Interviewer: A methionine at the end of a helix sits in the middle of this site, on a bacterial Dam-replacing domain protein.

The target is: MEVEKRGWTLDVLQVVQSLGKMEFTLADVYAHAGSLAKLHPHNRHVRDKIRQQLQVLRDMGLLEFLGGGSYRLP

The starting nanobody is: QVQLVESGGGLVQAGGSLRLSCAASGRTGIILSMGWFRQAPGKEREFVAVVKWSDDSTDYAHSVKGRFTISRDNAKNTVYLQMNSLKPEDTAVYYCAVLVRRPGGRQELYWGQGTQVTVSS

Computed backbone of the complex, before any changes:
Amino acid sequence: MEVEKRGWTLDVLQVVQSLGKMEFTLADVYAHAGSLAKLHPHNRHVRDKIRQQLQVLRDMGLLEFLGGGSYRLP
Amino acid sequence: QVQLVESGGGLVQAGGSLRLSCAASGRTGIILSMGWFRQAPGKEREFVAVVKWSDDSTDYAHSVKGRFTISRDNAKNTVYLQMNSLKPEDTAVYYCAVLVRRPGGRQELYWGQGTQVTVSS
Repeated sequence: MEVEKRGWTLDVLQVVQSLGKMEFTLADVYAHAGSLAKLHPHNRHVRDKIRQQLQVLRDMGLLEFLGGGSYRLP
Repeated sequence: QVQLVESGGGLVQAGGSLRLSCAASGRTGIILSMGWFRQAPGKEREFVAVVKWSDDSTDYAHSVKGRFTISRDNAKNTVYLQMNSLKPEDTAVYYCAVLVRRPGGRQELYWGQGTQVTVSS
């Protein structure tokens, strides 16, 4: 149960770090949705999953929501 | 690599209290934060509380503020959730999470297996 969710969070985090930006948008992460879908071929709700993982990362203190689909690394 | 073991769940009457514990073991690296999420049947997992390891700062979901308190034991890599004034709406599986930093600066997040909390009316 938890292994797949853990893998999703790490994969989304890796995408965020690959952007090389202190501030980024949801669209920046969605540009990598195809790559994430290949890593998780049984998931049919890739964009929803991305948003869920960004919320987890914010909740754990790794990033801030700026509003309007914008994020910042602290 | 990192194992999280939750404990302290159970059945309790509304208005009662429970204390959850979660210990991180294995190759933890540097712990940045630990926290709690919960998932009720048919609902999405939701944030409950987090504590940052560097400065002990905390944050809570609005629905639990004033009733739940998160704390930690740095020496034991353990986080606690004191749940007071429990309501039937708090019924869920509670999951522990840890955010760690690895050598080289990579960050990773691990989840526990969950512990059931049931609040009867």

How do they meet?

Designer: Every structure and every change in binding here is predicted, and none is measured. Numbering runs sequentially along each chain. That methionine, the target's Met60, lies among the binder's Phe37, Val50, Ala97, Leu99 and Leu109, while binder Ser33 hydrogen-bonds to its backbone.

Interviewer: What do V98G and L99M do in CDR3?

Designer: They are predicted to be harmful. Leu99 rests against the target's Met60 and Leu62, while Val98 only grazes Met60. The mutant has no reliable placement, and neither mutation can be singled out. The start remains the running best.

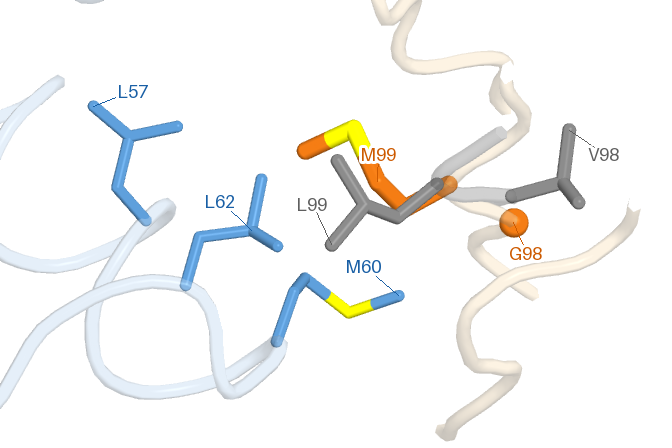
L99M and V98G beside target Leu57, Met60 and Leu62, with old side chains gray, new ones orange and target residues blue. In every panel, a dashed line is a polar contact in that particular model; the text goes by what most predictions agree on, which may be fewer bonds.

Interviewer: And L109R, further along CDR3?

Designer: That is a far poorer predicted binder. Leu109 touches the target's Thr9 and Met60, and with arginine no dependable pose emerges. A charge probably suits this largely nonpolar patch badly.

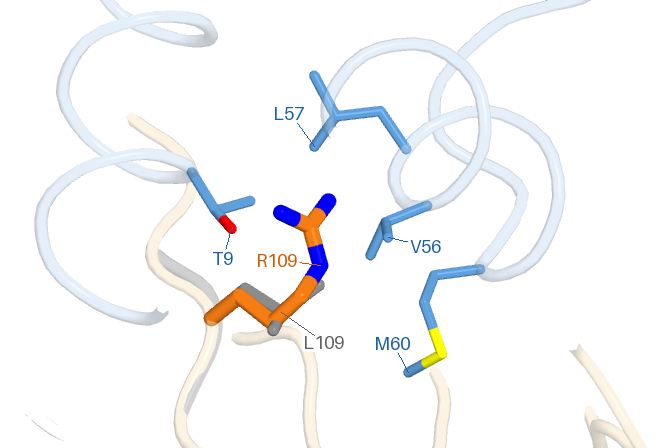
L109R overlaid on the earlier pose, with target Thr9, Val56, Leu57 and Met60.

Interviewer: What about K52Y in CDR2, with L109I?

Designer: The pair is computed to be very unfavorable. Lys52 only brushes the target's Gly61, and Leu109 meets Thr9 and Met60. With the new arrangement uncertain, this design alone cannot separate the mutations.

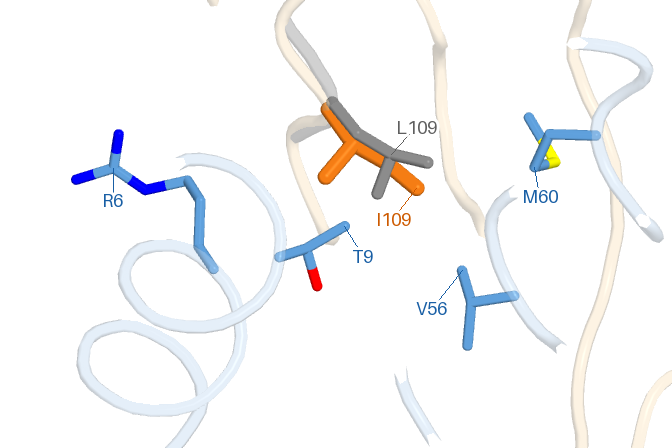
L109I overlaid on the earlier pose, with target Arg6, Thr9, Val56 and Met60.

Interviewer: How do E108I and L109F fare?

Designer: They are predicted to be very harmful. Glu108 lies against the target's Leu10, so adjacent contacts with one helix change together. The binder cannot be placed with confidence, leaving the cause open.

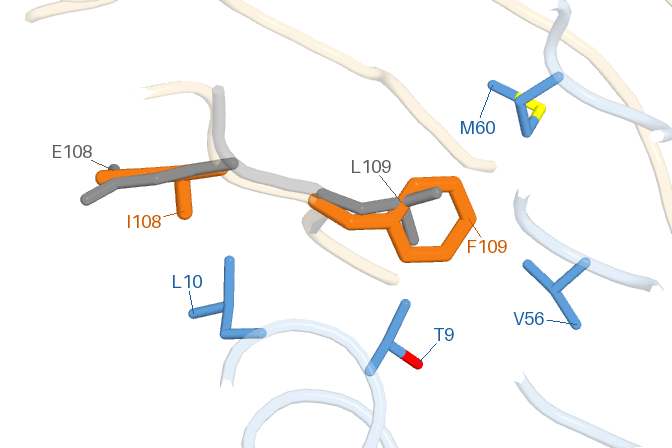
L109F and E108I overlaid on the earlier pose, with target Thr9, Leu10, Val56 and Met60.

Interviewer: And L109I alone?

Designer: It is predicted to be helpful, and becomes the running best. Isoleucine keeps the target's Thr9 but gives up Met60, so the contacts do not explain the gain, though branching nearer the backbone may fit better. This also implicates K52Y in the earlier pair.

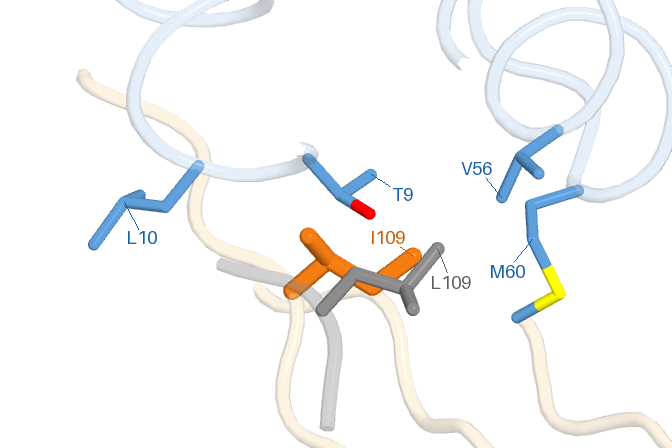
L109I beside target Thr9, Leu10, Val56 and Met60.

Interviewer: What does G35S do in CDR1?

Designer: It makes a much poorer predicted binder, without a trustworthy pose. Gly35 sits just within reach of the target's Met60, and there may be no room for even a small side chain.

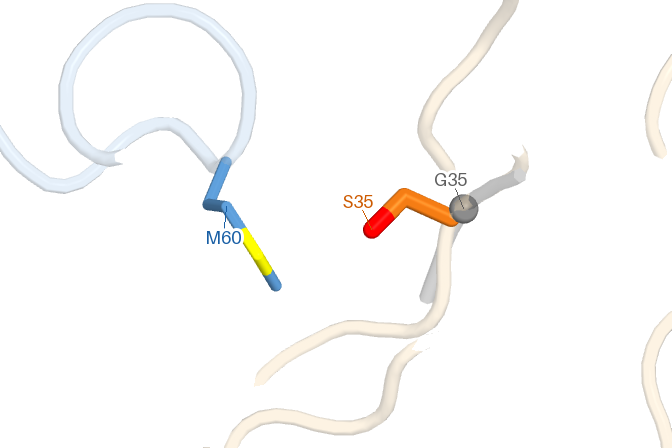
G35S beside target Met60.

Interviewer: What about L32Y in CDR1 and Q107L in CDR3?

Designer: Together they are computed to be favorable, and both carry forward. Leu32 has no lasting contact, whereas Tyr32 lies against the target's Gly61 and Leu62 and hydrogen-bonds to the Gly61 backbone. Leu107 keeps glutamine's contact with target Leu62, adds Leu13, and bonds through its own backbone to Gln17. The binder also shifts, bringing Ile109 against target Leu10 and Leu13. Broader nonpolar packing plausibly helps, but the credit belongs to the pair.

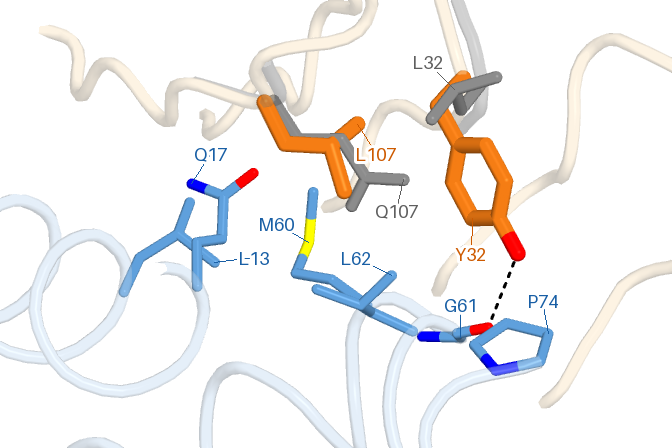
Q107L and L32Y beside target Leu13, Gln17, Gly61 and Leu62.

Interviewer: And Y32G with G35P?

Designer: That is predicted to be strongly harmful. Glycine removes the ring lying on the target's Gly61 and Leu62, and proline may distort the binder's strand near target Met60. Either could explain why no clear pose remains.

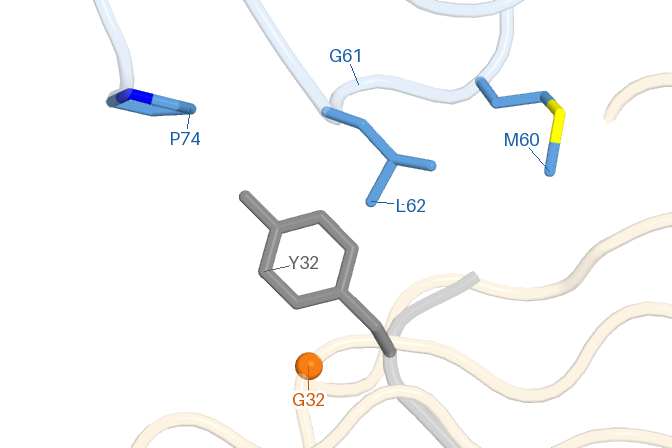
Y32G beside target Met60, Gly61, Leu62 and Pro74.

Interviewer: How about L99F and R106S in CDR3?

Designer: They are computed to be highly unfavorable, and the placement is uncertain. Arg106 only skims the target's Gln17, while Leu99 fits against Met60 and Leu62. Crowding by the larger ring is plausible, but the serine could contribute.

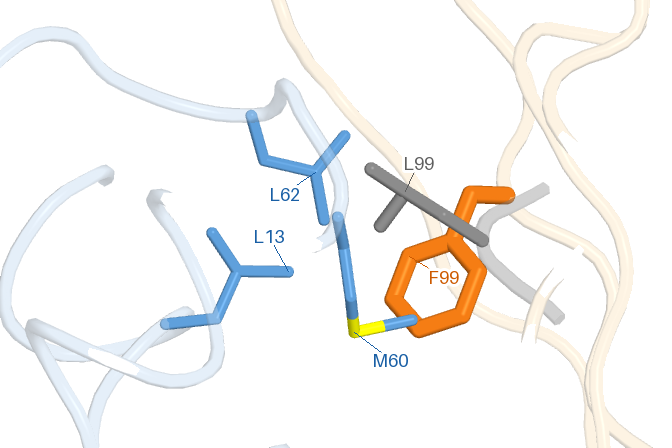
L99F beside target Leu13, Met60 and Leu62.

Interviewer: What comes of V50I in CDR2, with L107K?

Designer: A far poorer predicted binder, with no settled pose. Isoleucine adds bulk where Val50 already meets the target's Met60, and lysine brings charge where Leu107 covers target Leu13 and Leu62. Either might be costly.

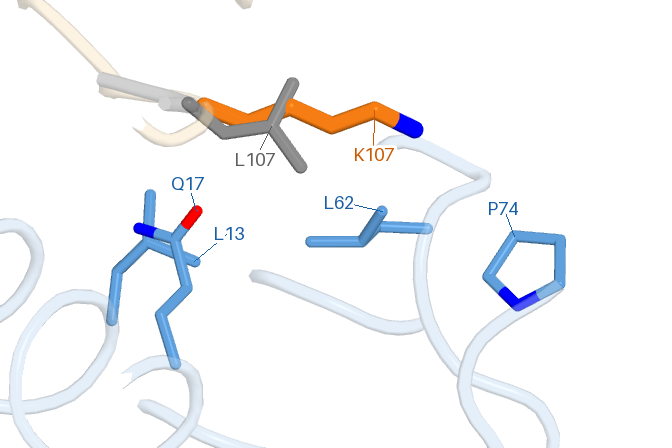
L107K overlaid on the earlier pose, with target Leu13, Gln17, Leu62 and Pro74.

Interviewer: And K52R with L107F?

Designer: This is a better predicted binder and the new running best. Arg52 hydrogen-bonds to the backbone of target Gly61, which lysine hardly reaches, while Tyr32 loses its own bond there. Phe107 keeps the backbone bond to target Gln17 and the packing against Leu62, but leaves Leu13. Arginine's reach may suit the exposed loop backbone, although neither mutation is isolated.

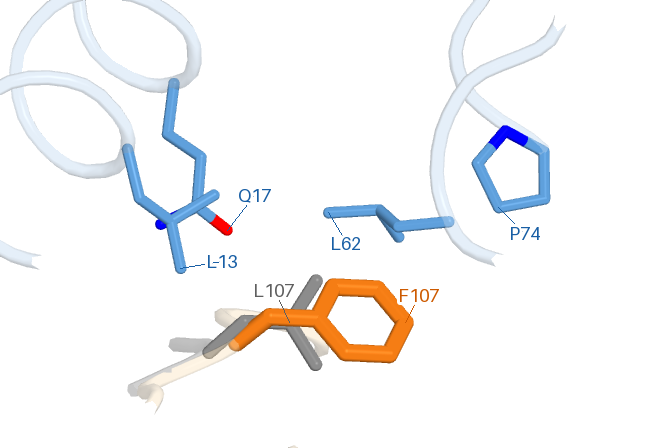
L107F beside target Leu13, Gln17, Leu62 and Pro74.

Interviewer: What happens with Y32A and L99A?

Designer: They are predicted to be very harmful. Ala32 loses tyrosine's light touch on the target, and Ala99 keeps target Leu62 but no longer reaches Met60. Ser33 also stops packing against that methionine, and Arg52 loses its bond. Ile109 trades target Leu10 for Met60. The smaller side chains seem to leave the center underfilled.

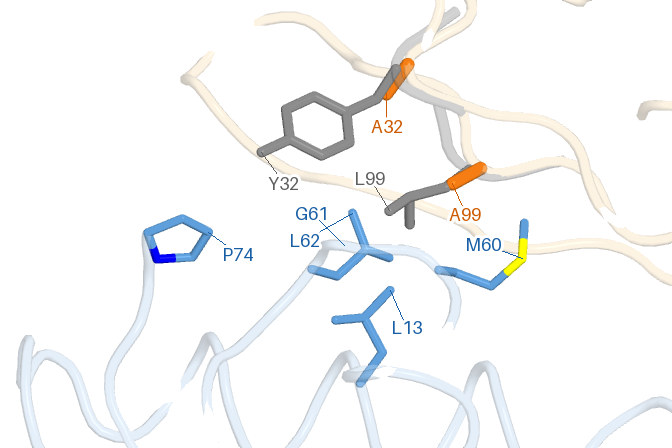
L99A and Y32A beside target Met60, Gly61, Leu62 and Pro74.

Interviewer: And E108F?

Designer: It is predicted to be harmless, with no real gain, so Glu108 stays. The ring keeps the target's Leu10 and adds Gln14, which also gains hydrogen bonds from binder Arg106 and the Phe107 backbone. Extra contacts need not improve predicted binding.

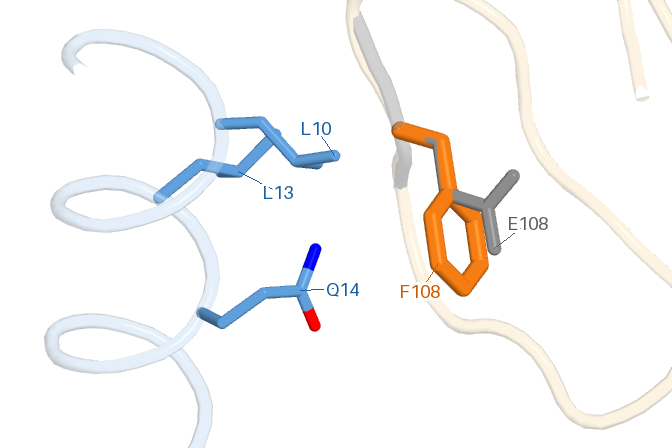
E108F beside target Leu10, Leu13 and Gln14.

Interviewer: What about S33M in CDR1, with I109L?

Designer: The combination is computed to be very unfavorable, and yields no reliable pose. Methionine lacks the hydroxyl that probably lets Ser33 bond to the target's Met60 backbone. Leucine may also disturb the fit of position 109 against target Thr9, Leu10 and Leu13.

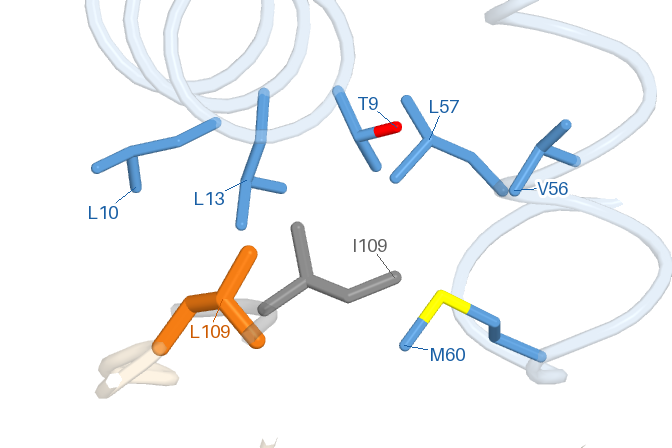
I109L beside target Thr9, Leu10, Leu13 and Met60.

Interviewer: And S33D with F107Y?

Designer: That design is a much poorer predicted binder, of uncertain placement. Aspartate would put a charge against the target's Met60, and tyrosine would add a hydroxyl near its Leu62. Burying either polar group could be costly.

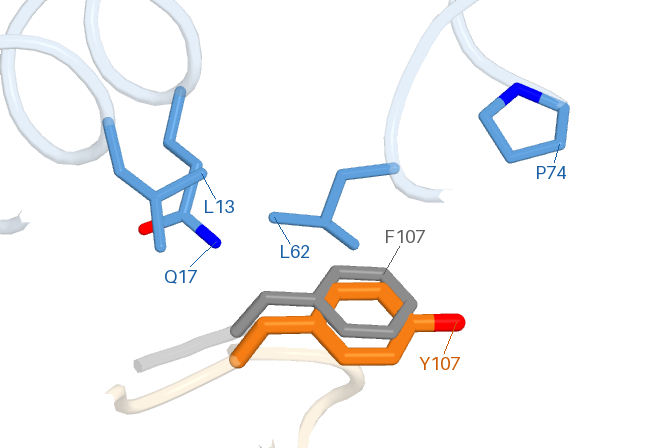
F107Y beside target Leu13, Gln17, Leu62 and Pro74.

Interviewer: How do Y32F and L99K turn out?

Designer: They are predicted to be severely harmful. Tyr32 touches the target only lightly, whereas Leu99 sits against its Met60 and Leu62. Charge in that greasy spot is the likelier cause, though there is no firm pose to confirm it.

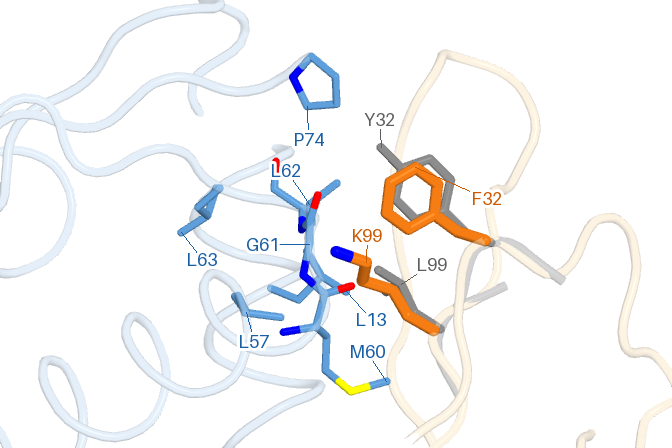
L99K and Y32F overlaid on the earlier pose, with target Leu13, Met60, Gly61 and Leu62.

Interviewer: What of R52S, with A97S at the base of CDR3?

Designer: They are computed to be strongly unfavorable. Ser52 loses the bond to the target's Gly61, and Ser97 scarcely reaches Met60, where alanine fits closely. Ser33 loses its packing there too, and a new contact between Phe107 and target Pro74 does not compensate. Both mutations may loosen the hold around the methionine.

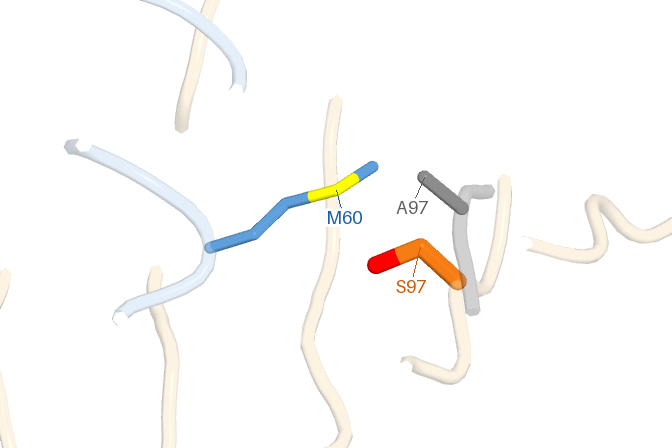
A97S beside target Met60.

Interviewer: And I109F?

Designer: It is computed to be about neutral, so Ile109 stays. Phenylalanine keeps the target's Thr9 and swaps Leu10 and Leu13 for Val56 and Met60, while Tyr32 regains its bond to target Gly61. One nonpolar footing apparently substitutes for another. That casts suspicion on E108I in the earlier pair, although the surrounding design differs.

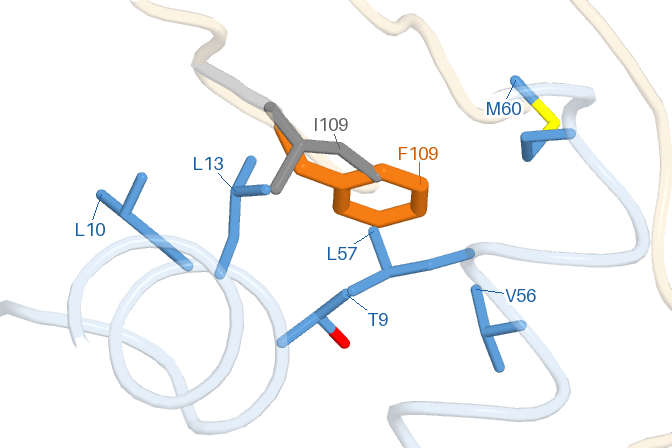
I109F beside target Thr9, Leu10, Leu13, Val56 and Met60.

Interviewer: What about Y32F with I109L?

Designer: That is a poorer predicted binder. Phe32 rests on the target's Gly61, and Leu109 keeps Thr9 but exchanges Leu10 and Leu13 for Met60. This fits the earlier preference for isoleucine over leucine, without clearing Y32F. The loss is milder than when these mutations accompany S33M or L99K, suggesting that those partners do much of the damage.

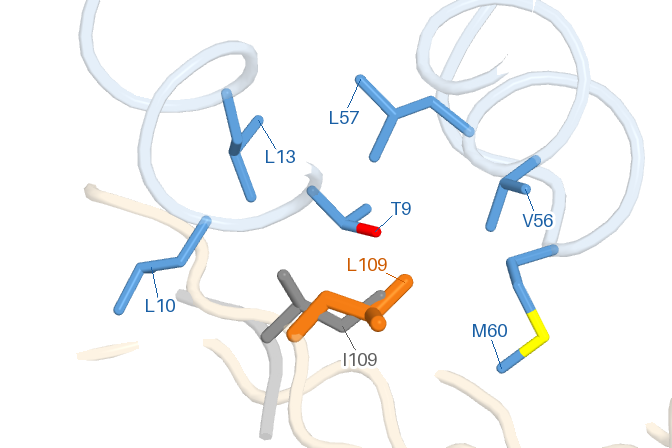
I109L beside target Thr9, Leu10, Leu13 and Met60.

Interviewer: Which design is best overall?

Designer: The one carrying L32Y, K52R, Q107F and L109I. It is a far better predicted binder than the start, with a confidently modelled interface.

Its sequence is: QVQLVESGGGLVQAGGSLRLSCAASGRTGIIYSMGWFRQAPGKEREFVAVVRWSDDSTDYAHSVKGRFTISRDNAKNTVYLQMNSLKPEDTAVYYCAVLVRRPGGRFEIYWGQGTQVTVSS

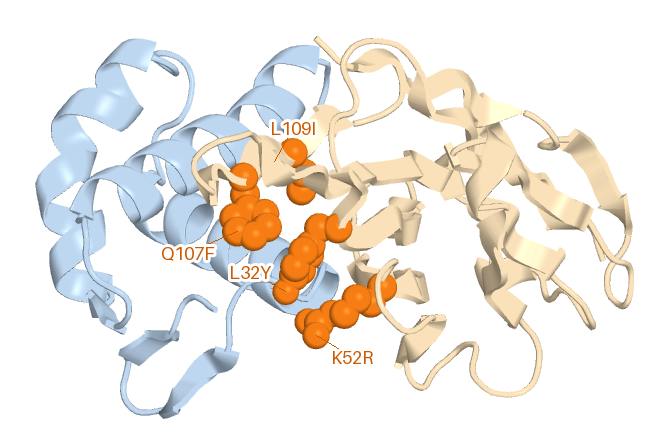
The final complex, with the target pale blue, the binder pale orange and side chains that differ from the start as orange spheres.

Interviewer: So what does this target want from a binder?

Designer: The predictions favor a snug, uncharged pocket for its Met60, built from the binder's Phe37, Val50, Ala97 and Leu99, with Gly35 leaving room. At the rim, they favor Ser33 and Arg52 bonding to the target backbone at Met60 and Gly61, with Tyr32 nearby.

In CDR3, they favor hydrophobic side chains: phenylalanine at 107 against target Leu62, with a backbone bond to Gln17, and isoleucine or phenylalanine at 109 against target Thr9 and nearby nonpolar residues. Position 108 accepts glutamate or phenylalanine. The framework contributes too, with Trp111 against target Arg6 and Val56, and Phe47 against target Asp59.

The predictions disfavor arginine at 109 and serine at 35. Less certainly, since the evidence comes from paired mutations, they also disfavor charge at 33, 99 or 107, tyrosine or serine at 52, and reshaping the pocket that holds the methionine.